The target was a 5'-deoxynucleotidase from Bacillota.

Target sequence: MEIKELIHFIGLLEKLKCNTRHSWTTSGRKESVAEHSFMLTVMAYMVKDAFPETDINKVIVMCLLHDFGEAVTGDIPAFEKTKGDEDTEEKAIDGLLKELPDKQKAEMRALFQEMKEMKTPEAKLCKGLDKMEAVLQHNEADISTWLPLEYDLQLNYGEKEVAFSPYLVALREQLNEDSREKIVKEKGVME

Starting minibinder sequence: MSFEEALERLEKKAKEAKKKGEEFTPKSLDEEEYKIIEKYAEELRKEAKEAGLDVEVEVPTPESPSINSFAHARDGIVRIFDFKTGKLKKFKYK

Structure prediction before any mutation:
Amino acid sequence: MEIKELIHFIGLLEKLKCNTRHSWTTSGRKESVAEHSFMLTVMAYMVKDAFPETDINKVIVMCLLHDFGEAVTGDIPAFEKTKGDEDTEEKAIDGLLKELPDKQKAEMRALFQEMKEMKTPEAKLCKGLDKMEAVLQHNEADISTWLPLEYDLQLNYGEKEVAFSPYLVALREQLNEDSREKIVKEKGVME
Amino acid sequence: MSFEEALERLEKKAKEAKKKGEEFTPKSLDEEEYKIIEKYAEELRKEAKEAGLDVEVEVPTPESPSINSFAHARDGIVRIFDFKTGKLKKFKYK
């Protein structure tokens, strides 16, 4: 990859640092898309021994790349997603990848397709960890940042995505216990 | 029947299953309970839309048994039914 191509591509990704998610840090600010992806990538590295038959280096790359489309589109709320919005996200990814040399473009395009299909253990692990990182971060944030509907969602989020793995099921169960303890600690029990 | 009332009903059914030595899981729910849950999921989808949230709201089916709790937060009260314990707990959230 030529030096100017690298600099240009990194410049396109700068928006991942600027664009925020509906999740808060303990400092009280919304987290960026880039911060979520970094923590997700760390989680993938840390669980590698629980997935010895999975190509964990591939999962780490998937985690790193999975939200690149948000550099262009930002975070489109799921309830507003239409057929046209999905086409727009695909066009954003395609447009971003067109900025790459043919080898890197082909490799990344294959990874995005694999993540979309969700058939391989690597893609499933990436998605399961992505959902668990969101739950973990909501547990870190002050409970005052939770909308009422988020109490409902926190306890079931990612349930389908983790079901393939006893390890991820156990992780989700522990995070749910932490969520319930957080509610008790910060709100009190009515009985 | 409201979702709050459905959660109370789930606790009763879980107690009866325990007396019989039976597991109480999402597969134990009847058709009426699934309809109430689906209706509640639609309410959550509307609320997520109004709040600008990018989340999927999923409901259990008999074919999707791994959901381990339901929660409902309205009017300053969180209600949590936990399939593992078979118990409904209530908390203040304000």
């Amino acid at each position: 990859m030529e030096i100017k191509e690298l600099i240009h591509f990194i410049g396109l990704l700068e928006k991942l640092k600027c664009n925020t998610r509906h999740s808060w840090t303990t400092s009280g600010r919304k987290e960026s898309v880039a911060e979520h992806s970094f923590m997700l990538t760390v989680m993938a590295y840390m669980v590698k021994d629980a997935f010895p038959e999975t190509d964990i280096n591939k999962v780490i790359v998937m985690c790193l790349l999975h939200d690149f489309g948000e550099a262009v589109t930002g975070d489109i709320p799921a309830f507003e997603k239409t057929k046209g919005d999905e086409d727009t996200e695909e066009k954003a990814i395609d447009g971003l990848l067109k900025e790459l040399p043919d080898k890197q473009k082909a490799e990344m395009r294959a990874l995005f397709q694999e993540m979309k299909e969700m058939k391989t253990p690597e893609a499933k692990l990436c998605k399961g960890l992505d959902k668990m990182e969101a739950v973990l971060q909501h547990n870190e944030a002050d409970i005052s940042t939770w909308l009422p509907l988020e109490y409902d969602l926190q306890l079931n989020y990612g349930e389908k995505e983790v079901a393939f793995s006893p390890y991820l099921v156990a992780l989700r169960e522990q995070l749910n216990e932490d969520s319930r303890e957080k509610i008790v600690k910060e709100k009190g029990v009515m009985e | 029947m409201s979702f709050e009332e459905a959660l109370e009903r789930l606790e009763k059914k879980a107690k009866e299953a325990k007396k019989k030595g039976e597991e109480f899981t999402p597969k134990s729910l009847d058709e009426e309970e699934y309809k109430i849950i689906e209706k509640y999921a639609e309410e959550l989808r509307k609320e997520a839309k109004e709040a600008g949230l990018d989340v999927e709201v999923e409901v259990p089916t008999p074919e999707s048994p791994s959901i381990n709790s339901f929660a409902h937060a309205r009017d300053g009260i969180v209600r949590i039914f936990d399939f593992k314990t078979g118990k409904l707990k209530k908390f203040k959230y304000k």

All structures and binding effects described here were computed, not measured.

## Mutant 1

The I67R+A73T+V78A+K90E mutant was predicted to engage the target far less strongly than the starting design. Binder A73 and V78 had rested against target Y151, I67 against target N156 and E159, and K90 against target M190. Shrinking V78 and branching A73 may have spoiled the fit around the tyrosine, but no reliable pose emerged to confirm this.

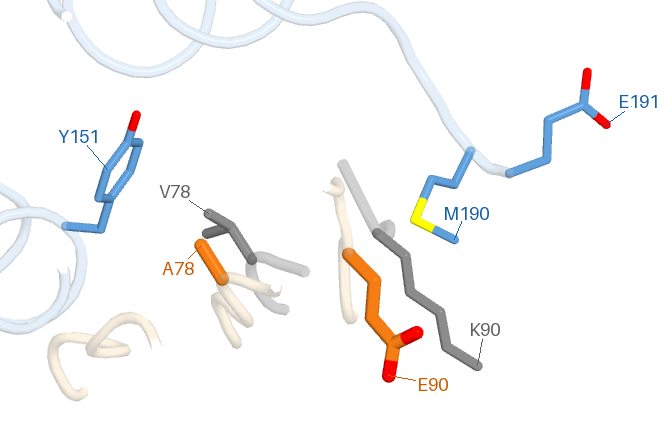
K90E and V78A overlaid on the earlier pose near target Y151 and M190, with old side chains gray, new ones orange and target residues blue. Dashes in these pictures mark polar contacts in a single prediction; the description keeps to bonds found in a majority of the models.

## Mutant 2

L53F+V57Y+F70S seemed to hurt modelled binding badly. Binder L53 had nestled against target H22, L147 and L149, and V57 against target L153. Aromatic rings may have been too bulky there, although the mutant's placement was uncertain.

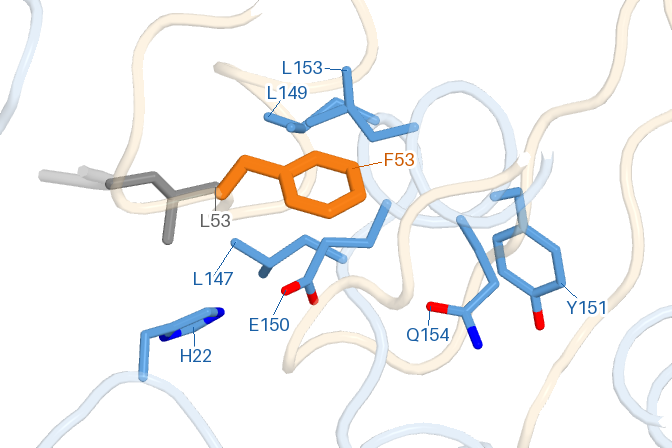
L53F overlaid on the earlier pose near target H22, L147 and L149.

## Mutant 3

For D54I+F70Y+K84Y, predicted affinity went sharply down. Binder D54 had hydrogen-bonded to the backbone of target A78, and K84 had formed a salt bridge with target E173. Tyrosine could not replace that ion pair, a possible cost, but the complex was too uncertain to interpret.

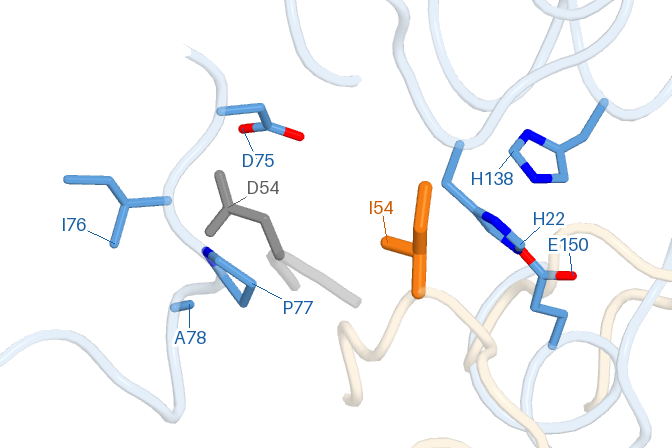
D54I overlaid on the earlier pose near target D75, I76, P77 and A78.

## Mutant 4

E58D+I67T+V78I was predicted to bind more favorably than the starting design, and it became the working design. Binder E58 had sat near the like charges of target E159 and E161. The shorter D58 stayed near E161 but not E159, and hydrogen-bonded to the backbone of target G158, so reduced repulsion may have helped. Binder I78 kept the contact with target Y151, while T67 gave up the isoleucine's packing and only grazed target R172.

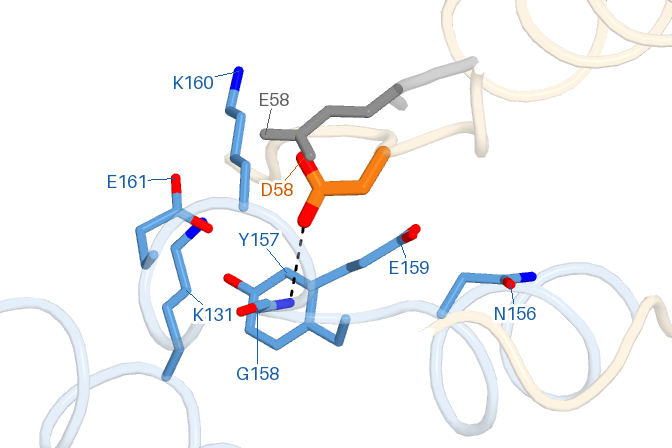
E58D beside target G158, E159 and E161.

## Mutant 5

L53M+S66T+F70L+I80Y improved predicted affinity and was carried forward. Binder M53 kept target H22 and L149 and exchanged L147 for E150; a flexible, unbranched chain may have suited this partly polar patch. Binder position 80 moved from target L155 and I183 to R180, whose long side chain offered a surface for the ring. Binder T66 and L70 made only glancing contacts. The pose also shifted, so no single change could be credited.

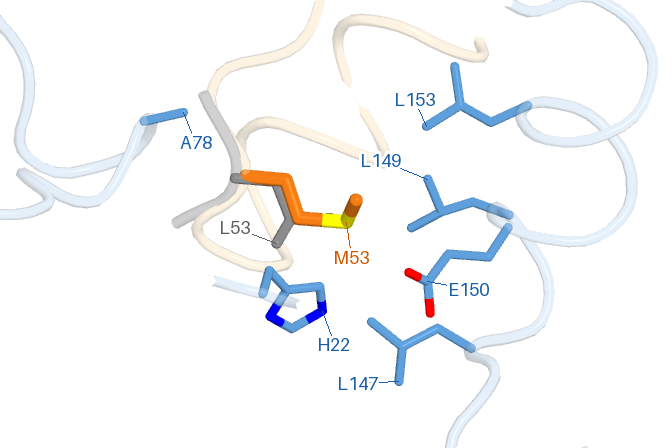
L53M beside target H22, L149 and E150.

## Mutant 6

The E33D+K89E+F91H mutant was predicted to engage the target more strongly than the working design, and replaced it. Binder K89 had lacked a steady partner, whereas E89 formed a salt bridge with target R180, a plausible source of the gain. Binder H91 touched target V184 more lightly than phenylalanine had, and D33 stayed off the interface. Elsewhere, binder R74 and K94 gained backbone hydrogen bonds with target D152 and G188, respectively.

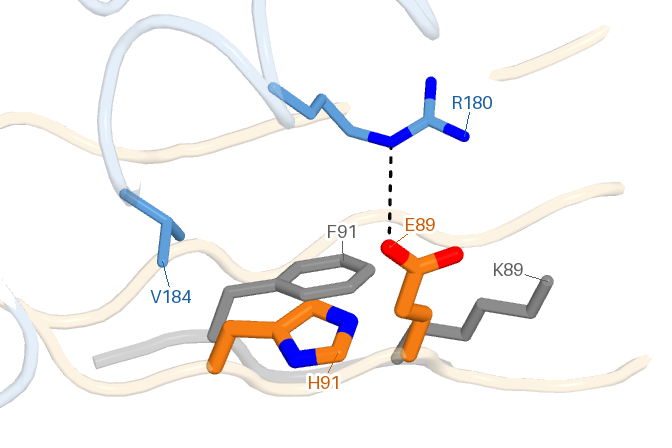
F91H and K89E beside target R180 and V184.

## Mutant 7

E47D+V55L+N68S+A71Q appeared to hurt computed binding greatly. Binder Q71 gained hydrogen bonds to target N176 and R180, and L55 reached target Y157. However, the backbone bond from binder N68 to target E159 disappeared, D47 withdrew from target L149, and E89 lost its salt bridge. The new contacts apparently failed to repay those losses.

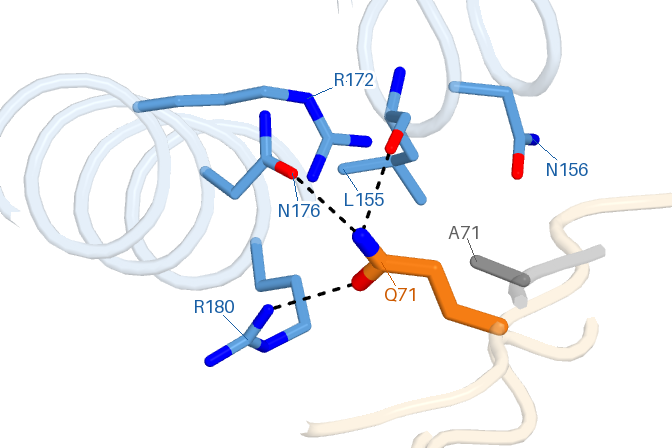
A71Q beside target L155, N176 and R180.

## Mutant 8

With M53V+R74V+E89P+K94R, predicted affinity fell steeply. Binder R74 had lain against target P148 and L149 and formed a salt bridge with target D152, while E89 had paired with target R180. Neither valine nor proline could supply those charges, and proline probably disturbed its strand. No dependable pose remained.

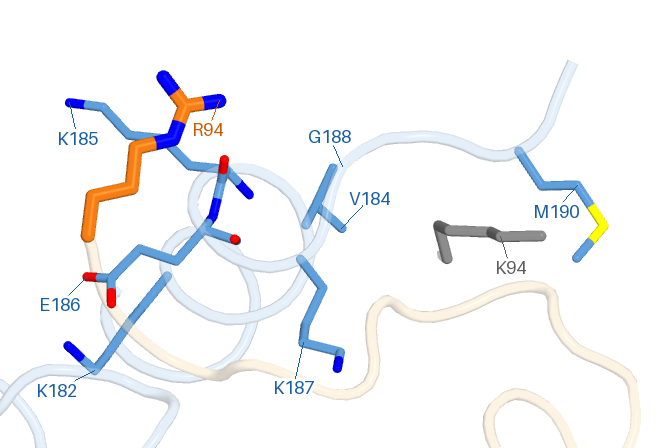
K94R overlaid on the earlier pose near target K187 and G188.

## Mutant 9

E50Q+A71L+R74D+I78P was computed to bind far less favorably than the working design. Its placement was unresolved, but R74D put a negative charge where the binder had paired with target D152. I78P also put proline into a strand that had rested on target R180 and I183. Repulsion and backbone distortion were both plausible causes.

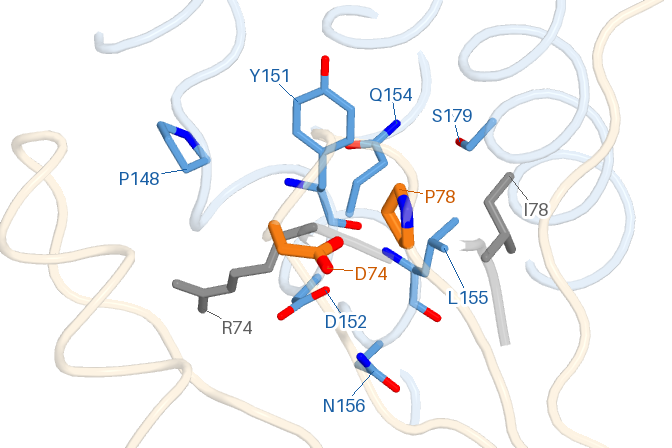
R74D and I78P overlaid on the earlier pose near target Y151, D152 and L155.

## Mutant 10

K49L+T67Y+A71L greatly weakened predicted affinity. Binder K49 had leaned on target A78 and F79. Binder A71 had touched target L155 and made a backbone hydrogen bond with N156, a close approach that may have left little room for leucine. The new contacts could not be established.

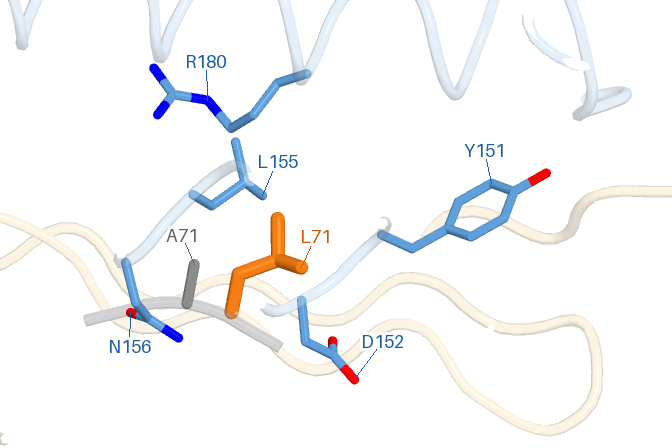
A71L near target L155 and N156.

## Mutant 11

The A48F+N68M+A73W mutant was expected to engage the target much less strongly than the working design. Binder A73 had fitted against target Y151, and A73 and N68 had made backbone hydrogen bonds with target D152 and E159, respectively. Large rings replacing alanines may have held the chains apart, though no trustworthy pose showed it.

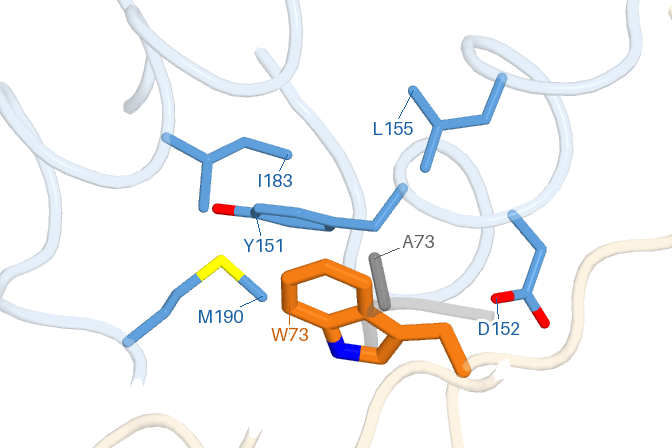
A73W near target Y151, D152 and L155.

## Mutant 12

G52V+E56Q+N68K looked very damaging to modelled binding. Binder E56 had formed salt bridges with target K127 and K131, which neutral glutamine could not retain. Replacing binder G52 may also have strained its loop. The mutant's binding geometry remained unclear.

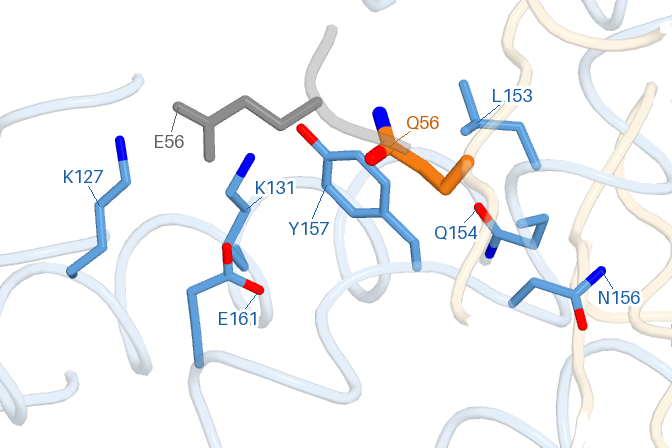
E56Q overlaid on the earlier pose near target K127 and K131.

## Mutant 13

For K49T+Y93E+K94Q, computed affinity dropped sharply. Binder Y93 had spanned target Y151, I183 and K187, but glutamate kept only K187. Binder T49 lost target F79, Q94 lost the backbone bond with target G188, and the pose shifted. Reduced nonpolar packing probably contributed.

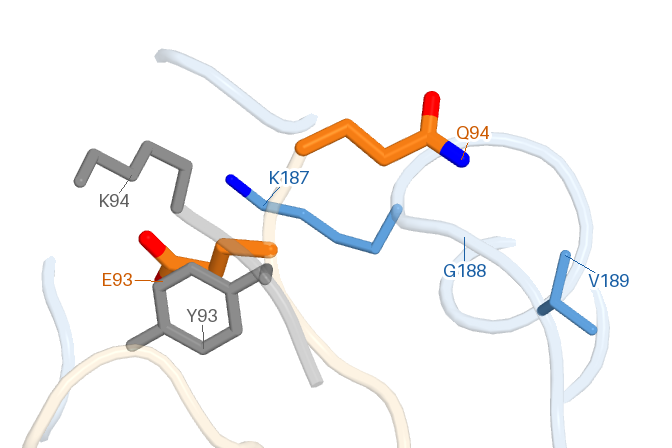
Y93E and K94Q near target K187, G188 and V189, with the old binder overlaid on the new pose.

## Mutant 14

E50S+E56D+Y80L was predicted to bind less favorably than the working design. Binder D56 kept the salt bridge with target K131 but lost K127, suggesting that reach mattered as well as charge. Binder L80 touched target I183 instead of N176 and R180. The pose shifted too, costing binder N68 its backbone bond with target E159.

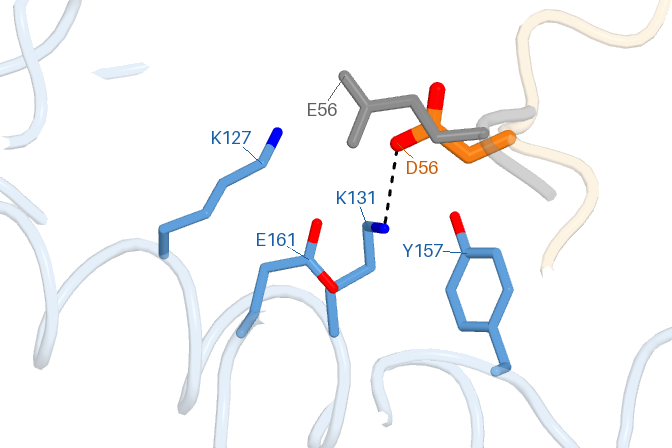
E56D beside target K127, K131 and E161.

## Mutant 15

Y40L+L44I+M53I+R74S severely weakened predicted affinity. Binder Y40 and R74 had both held target D152, and the changes removed the hydroxyl and the positive charge. Binder L44 and M53 had covered target L149, where isoleucine's branching may have fitted poorly. No convincing pose separated these possibilities.

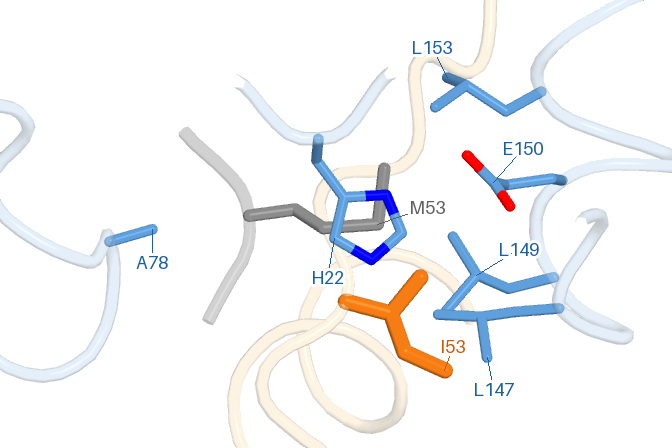
M53I overlaid on the earlier pose near target H22, L149 and E150.

## Mutant 16

The M53V+E56W+R74E mutant was predicted to engage the target far more weakly than the working design. It could not be placed reliably, but charge offered a likely explanation: E56W removed the partner of target K127 and K131, and R74E put an acid where the binder had faced target D152.

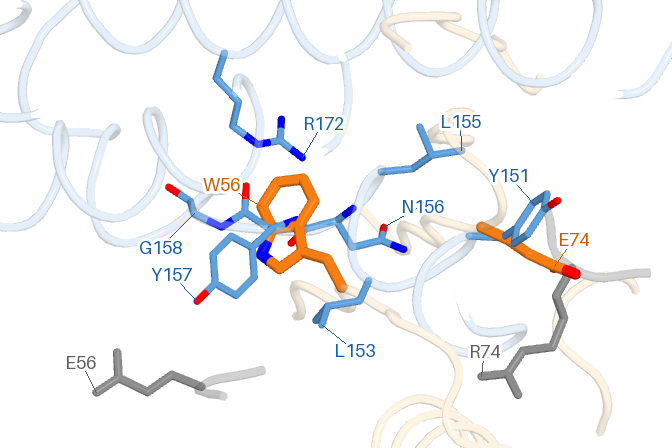
E56W and R74E overlaid on the earlier pose near target Y151, L153 and Y157.

## Mutant 17

E50D+R74M+Y80Q seemed to hurt computed binding severely. Binder E50 had made no lasting contact. Methionine kept much of binder R74's length without its charge, hinting that packing alone was insufficient near target D152. However, Y80Q also removed the ring lying on target R180, and the pose was uncertain.

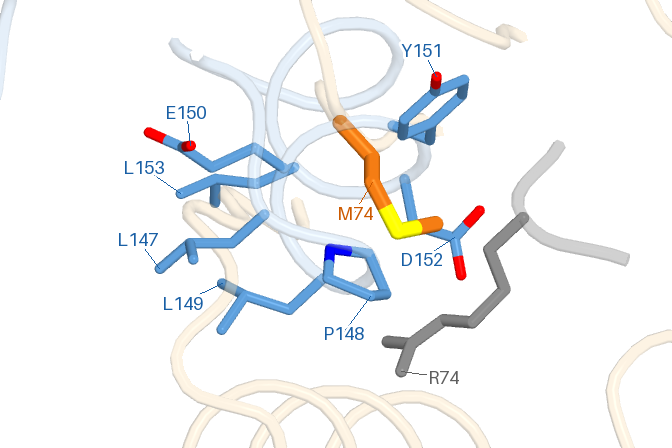
R74M overlaid on the earlier pose near target P148, L149 and D152.

## Mutant 18

Y40F+H72R+R74S+Y80I was expected to bind far less favorably than the working design. Binder F40 still touched target D152 but lacked the hydrogen bond, and neither R72 nor S74 found a steady partner. The pose shifted, with binder I80 on target L155 rather than R180. A loosened hold on target D152 probably contributed.

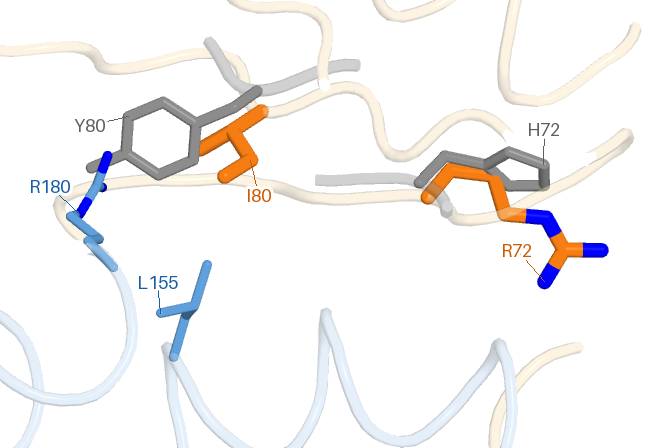
Y80I and H72R near target L155 and R180, with the old binder overlaid on the new pose.

## The final design and its lessons

Mutant 6 was best overall, carrying E33D+L53M+E58D+S66T+I67T+F70L+V78I+I80Y+K89E+F91H. Its predicted binding was far better than the starting design's, and its interface was modelled with confidence.

Final sequence: MSFEEALERLEKKAKEAKKKGEEFTPKSLDEEDYKIIEKYAEELRKEAKEAGMDVEVDVPTPESPTTNSLAHARDGIIRYFDFKTGKLEKHKYK

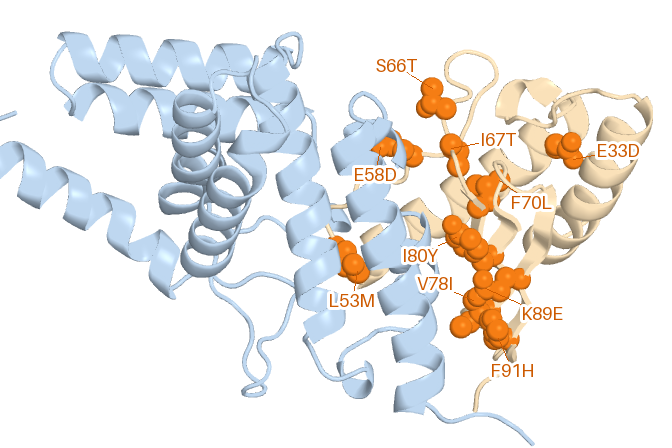
The final complex, with the target pale blue, the binder pale orange and side chains that differ from the start as orange spheres.

Because changes always came in groups, preferences at single positions remained inferences. The predictions favored a hold on target D152 through binder R74's positive charge and Y40's hydroxyl; every mutant lacking R74 fared far worse. They also favored matched charges elsewhere: a full-length glutamate at binder 56 for target K127 and K131, glutamate at 89 for target R180, and lysine at 84 for target E173. Near target E159 and E161, the shorter aspartate was preferred at binder 58.

For packing, the predictions favored flexible methionine at binder 53 against target H22 and L149, isoleucine at 78 and tyrosine at 80 around target R180, and tyrosine at 93 across target Y151 and I183. Alanine suited binder 71 and 73, where backbone hydrogen bonds drew the chains close, and N68 supplied a similar bond with target E159. The changes to avoid, by these predictions, were bulk at those alanines, proline in the strands, and removal or reversal of the paired charges.